# Shaping a minibinder for 5-formyltetrahydrofolate cyclo-ligase

A methionine stands on a loop of the target, 5-formyltetrahydrofolate cyclo-ligase from Clostridium acidisoli, and two helices of a 63-residue minibinder gather around it. All structures and binding effects described here are computed, and none is measured.

Target sequence: MQIKNKEEIRRYMLNKRDKLSRTEKANLDNFIFENITQNPYFLSAKVIFSYVSFQNEVDTHRIIRHAFDLGKKVCVPKVINREKGMKVLYIESIEELIPSKMGILEPDINKEATSINDIDMAIVPGLAFDNFGGRLGYGGGFYDRFFEGSNIKKIAIGYEFQILKNVPKEEHDILIDGIITEKNFINFKKRF

Starting binder: MKKITEEEFYALSGEEFDERLEAIRKEAGDELYDILMKAGSAMAVDLAFFEYIEENYPEWLKR

That methionine is the target's Met102. Each design mutates the binder and is compared with the parent, the best design so far.

## I4V/D46L

Q: Does the I4V/D46L design lose affinity for the target?

A: No, predicted affinity rises greatly, and this becomes the parent. In the binder's fourth helix, Asp46 pairs with target Lys101 but lies near the like-charged Glu106. Leu46 instead packs against target Val79 and Ile104. Relieving repulsion and covering hydrophobic surface plausibly outweigh the lost salt bridge. Binder position 4 makes no lasting contact either way, though the mutations are not tested separately.

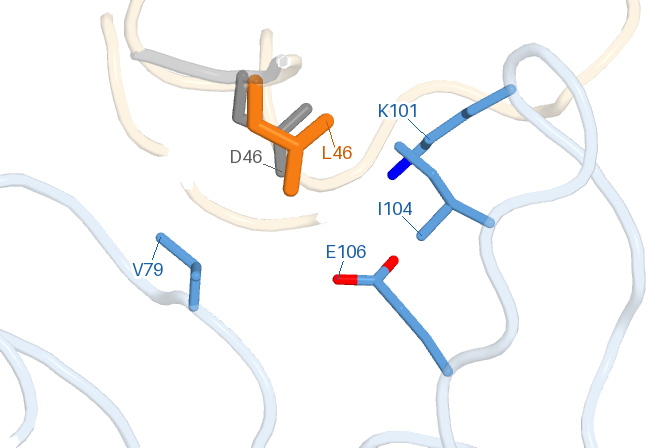
D46L near target Val79, Lys101, Ile104 and Glu106, with the old side chain gray, the new one orange and target residues blue. Throughout, dashed lines are the polar contacts of just the one model drawn; the description keeps to bonds found in a majority of the models.

## E7D/D18E

Q: After E7D/D18E, does binding go down?

A: No, predicted binding stays about level, and the parent is kept. In the binder's first helix, the shorter Asp7 retains a salt bridge to target Lys84 and trades contact with Ile80 for a hydrogen bond to Asn81. Binder Asp18 only grazes the target, while Glu18 reaches the Met102 backbone.

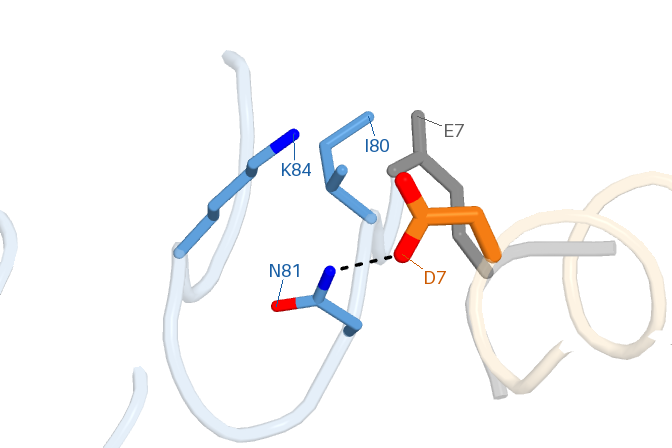
E7D beside target Ile80, Asn81 and Lys84.

## S41K/M43L

Q: Could S41K/M43L boost binding?

A: No, predicted binding falls sharply, and no reliable binding arrangement emerges. In the parent, binder Ser41 rests on target Tyr138, while Met43 nestles among target Pro77, Val79, Met86, Phe142 and Tyr143. A long, charged lysine may crowd the first spot, or branched leucine may fit the pocket poorly.

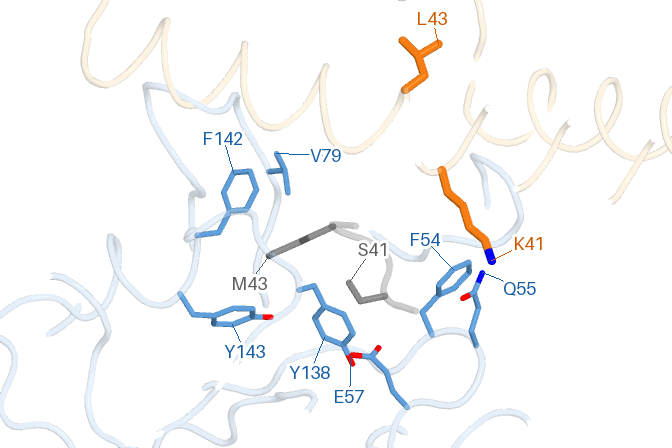
S41K/M43L laid onto the parent's pose, near target Phe54, Gln55, Glu57, Val79, Tyr138, Phe142 and Tyr143.

## E7D/G14A

Q: Is the binder worse than its parent after E7D/G14A?

A: No, it is predicted to bind better and becomes the parent. Binder Gly14 hardly reaches the target, but Ala14 adds a methyl group against target Ile98 and Ser100 and may steady the second helix. Binder Phe17 gains contact with target Ser100 and Ile104. Asp7 hydrogen-bonds to target Asn81, this time without the Lys84 salt bridge. Since E7D brought no gain alongside D18E, alanine is the likelier contributor, though it is not isolated.

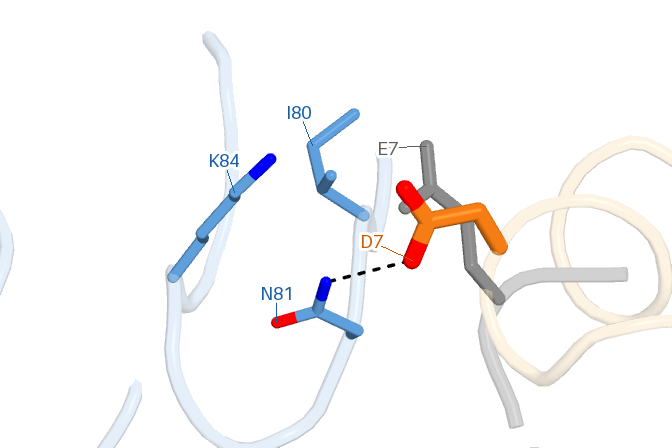
E7D with target Ile80, Asn81 and Lys84.

## F17M/A42F

Q: Does F17M/A42F improve recognition of the target?

A: No, predicted recognition is far worse. Binder Phe17 lies against target Ser100, Met102 and Ile104, whereas flexible Met17 holds no stable contact. Replacing Ala42 in the fourth helix, Phe42 reaches further, to target Pro77, Val79 and Glu106, but binder Met43 loses target Met86. The added ring may displace its neighbour.

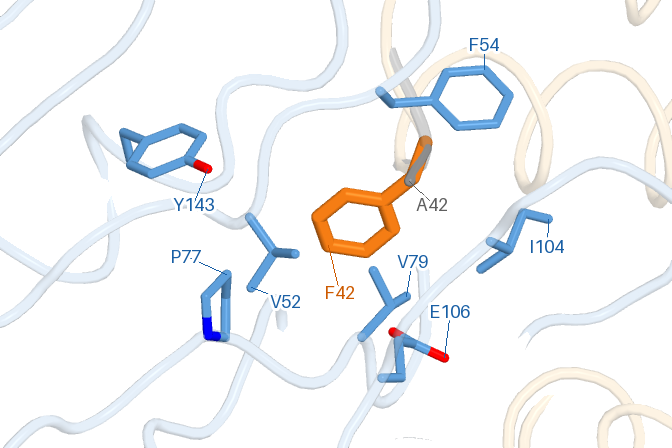
A42F among target Val52, Phe54, Pro77, Val79, Ile104, Glu106 and Tyr143.

## L36K/E54D

Q: Tighter or looser binding after L36K/E54D?

A: Much looser, by prediction. Binder Lys36 still touches target Met102, and Asp54 keeps the salt bridge to target Arg82, so these contacts do not explain the drop. Elsewhere, binder Ala14 leaves target Ile98, suggesting a shifted fit.

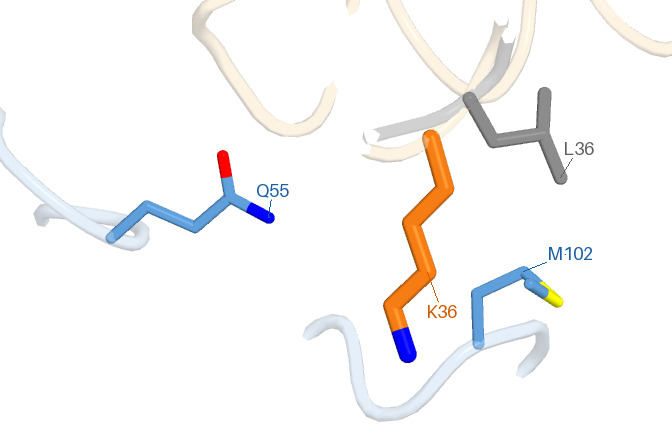
L36K beside target Gln55 and Met102.

## D18E/M43E

Q: Does the D18E/M43E design lose affinity?

A: Yes, predicted affinity is lost. Of the target pocket around binder Met43, Glu43 touches only Phe142, and charge probably suits these hydrophobic walls poorly. In this parent, binder Asp18 contacts target Ser100 and hydrogen-bonds to the Lys101 backbone. Glu18 gives that up for the Met102 backbone.

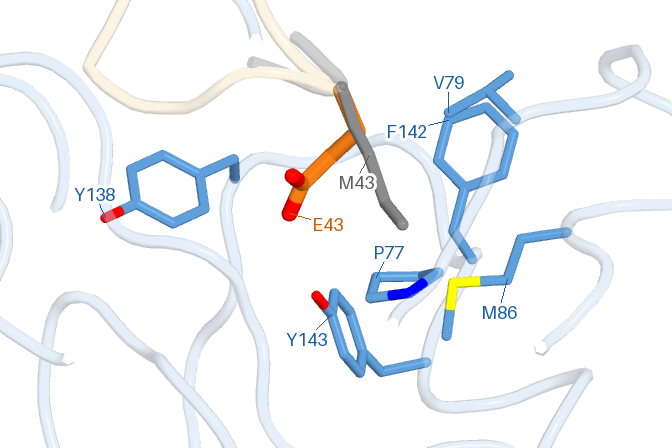
M43E near target Pro77, Val79, Met86, Tyr138, Phe142 and Tyr143.

## D18E/A42Y

Q: After D18E/A42Y, does binding go down?

A: Yes, predicted binding drops steeply. Binder Tyr42 hydrogen-bonds to target Glu106 and the Val79 backbone, but loses alanine's contact with target Phe54. Binder Glu18 again moves to the target's Met102 backbone. New hydrogen bonds may not repay the cost of fitting a ring where a methyl group sat.

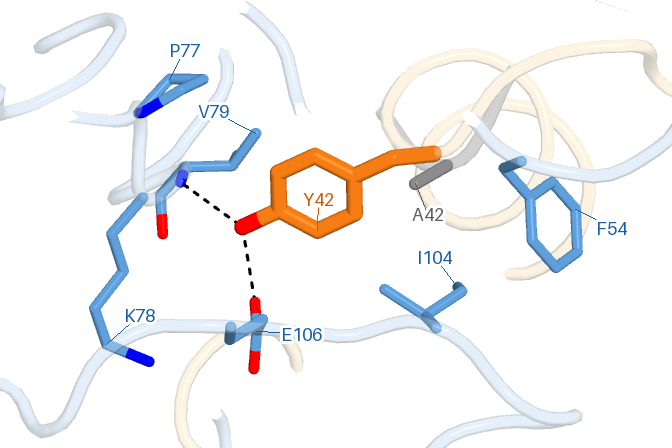
A42Y among target Phe54, Pro77, Lys78, Val79, Ile104 and Glu106.

## D18E/E54D

Q: Could D18E/E54D boost binding?

A: No, predicted binding is greatly reduced, although both mutations preserve charge. Binder Glu18 loses the hydrogen bond to target Lys101 and only skims Met102, while binder Asp54 still pairs with target Arg82. Side-chain length may matter, but the contacts hardly account for so large a loss.

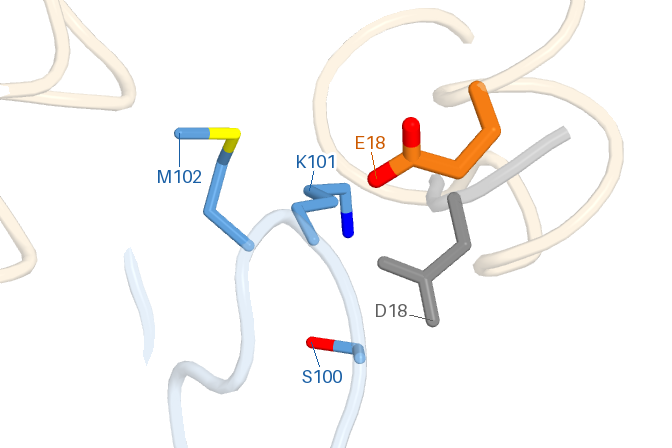
D18E beside target Ser100, Lys101 and Met102.

## A42I/L46Y

Q: Is the binder worse than its parent after A42I/L46Y?

A: Yes, it is predicted to bind far worse. Binder Ile42 keeps alanine's partners and also meets target Glu106. Tyr46 hydrogen-bonds to that glutamate but abandons target Ile104, and binder Met43 again loses target Met86. Two larger side chains a helical turn apart may overfill this patch.

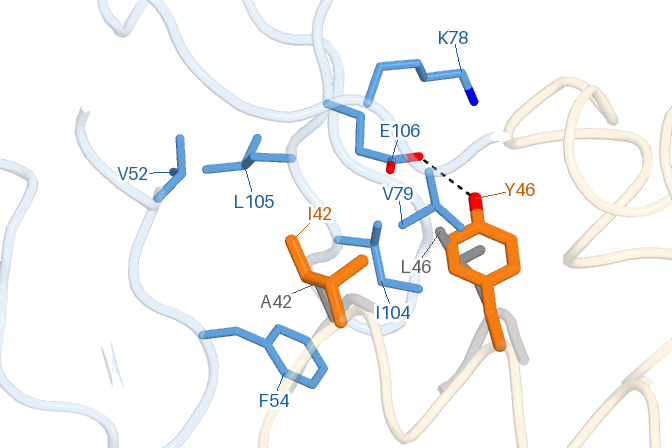
A42I/L46Y near target Val52, Phe54, Lys78, Val79, Ile104, Leu105 and Glu106.

## F50Y/E54M

Q: Does F50Y/E54M improve recognition?

A: No, predicted recognition worsens. In the parent, binder Phe50 packs against target Arg82 while Glu54 balances its charge. Neither replacement keeps a lasting contact, and binder Glu6 also lets go of the arginine. A new salt bridge from binder Glu51 apparently cannot compensate.

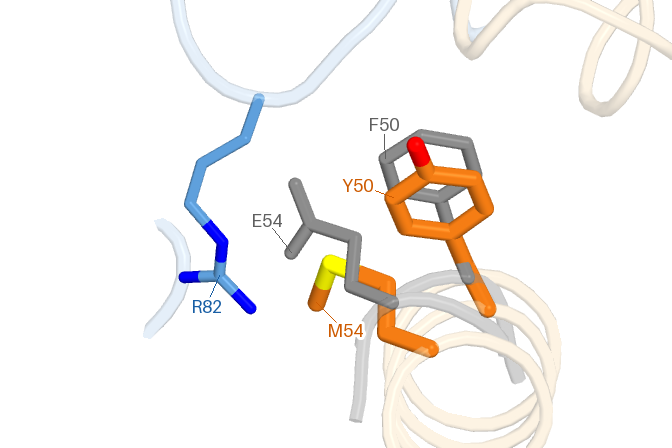
F50Y/E54M around target Arg82.

## F17Y/D18E

Q: Tighter or looser binding after F17Y/D18E?

A: Looser, in the prediction. Binder Tyr17 keeps target Met102 and gains Lys101, but loses Ser100 and Ile104, perhaps because its hydroxyl needs a more polar setting. Binder Glu18 has no stable partner, and binder Met37 slips off target Met102.

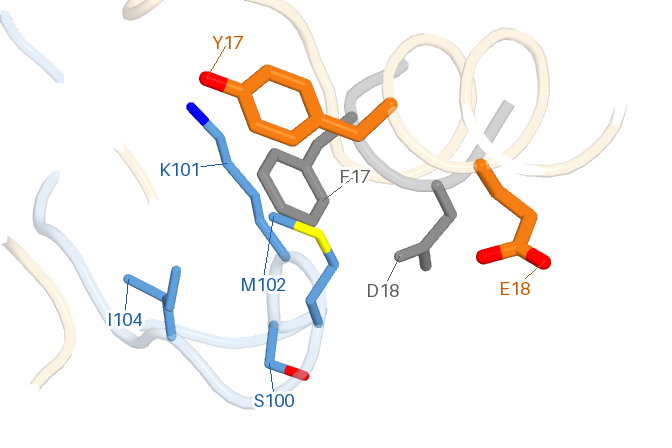
F17Y/D18E beside target Ser100, Lys101, Met102 and Ile104.

## Y10R/M43E

Q: Does the Y10R/M43E design lose affinity?

A: Yes, the predicted loss is large. Binder Tyr10 covers target Val79, Ile80 and Asn81, while Arg10 retains only Asn81. Binder Glu43 meets target Tyr138, Phe142 and the Gly140 backbone but leaves the rest of methionine's pocket. Both changes put charge in place of hydrophobic packing, a likely cost.

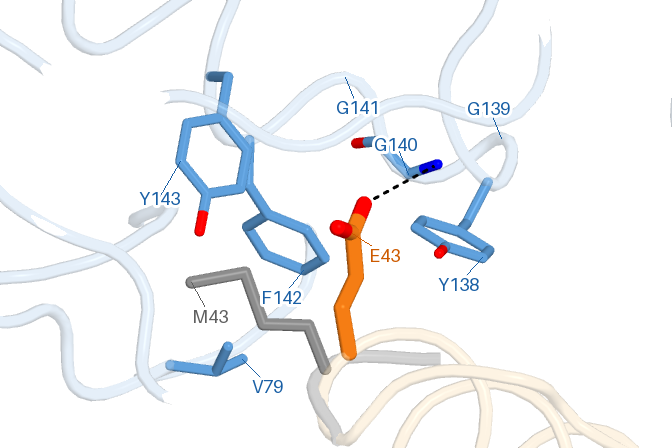
M43E near target Val79, Tyr138, Gly139, Gly140, Gly141, Phe142 and Tyr143.

## M37Y/S41Y

Q: After M37Y/S41Y, does binding go down?

A: Yes, predicted binding falls far, with no dependable pose to inspect. In the parent, binder Met37 touches target Met102, and Ser41 sits in a loop against target Tyr138. Both designs that enlarge Ser41 lose a clear pose, suggesting limited room, although each carries a second mutation.

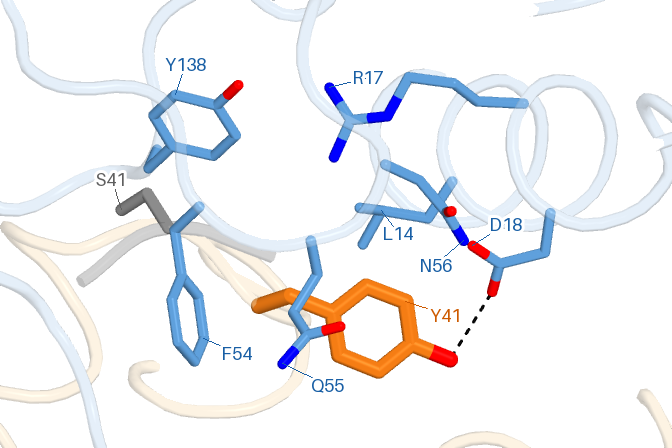
S41Y near target Leu14, Arg17, Asp18, Phe54, Gln55, Asn56 and Tyr138.

## Y10F/V45L

Q: Could Y10F/V45L boost binding?

A: No, predicted binding stays about level, so the parent is kept. Binder Phe10 still covers target Val79, Ile80 and Asn81, suggesting that the ring matters more than the hydroxyl. Binder Leu45 keeps valine's contacts with target Phe54 and Ile104 and adds Met102, which binder Leu36 releases.

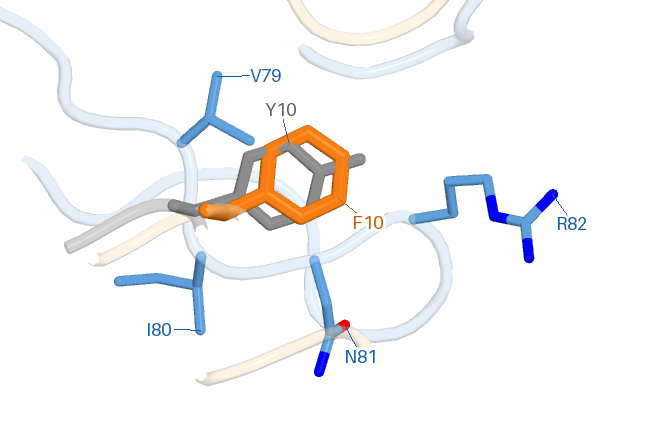
Y10F beside target Val79, Ile80, Asn81 and Arg82.

## The resulting binder

The best design carries I4V/E7D/G14A/D46L. It has a confidently modelled interface and is predicted to bind far better than the starting binder.

Final binder: MKKVTEDEFYALSAEEFDERLEAIRKEAGDELYDILMKAGSAMAVLLAFFEYIEENYPEWLKR

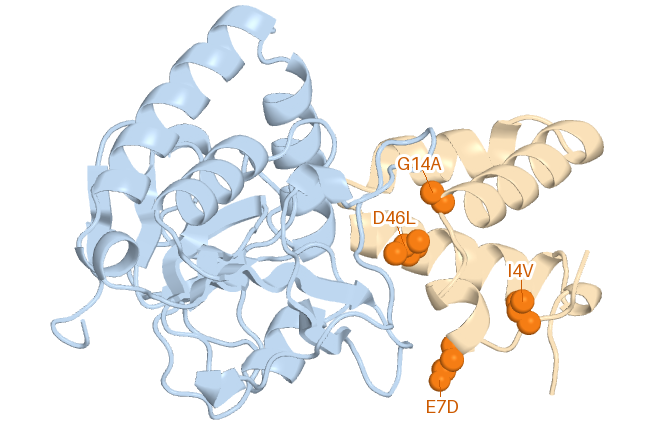
The whole final complex, with the target pale blue, the binder pale orange and side chains that differ from the start as orange spheres.

## What this target wants

Because mutations come in pairs, preferences at single positions are inferences. The predictions favor a hydrophobic fourth helix on the binder: Met43 in the pocket lined by target Phe142 and Tyr143, Leu46 against target Val79 and Ile104, and valine or leucine at 45. Small Ser41 and Ala42 appear to let that helix seat properly.

Along the target's Met102 loop, they favor binder Ala14, Phe17 and Asp18, with hydrophobic Leu21, Leu36 and Met37 around the methionine. Binder position 10 suits an aromatic ring, and position 7 accepts aspartate. Target Arg82 is best served by binder Glu6, Phe50 and Glu54.

The predictions argue against bulk at binder positions 41 and 42, charge at 43 or 46, arginine at 10, and shortening Glu54. Extra hydrogen bonds are not enough when they come at the expense of the existing packing.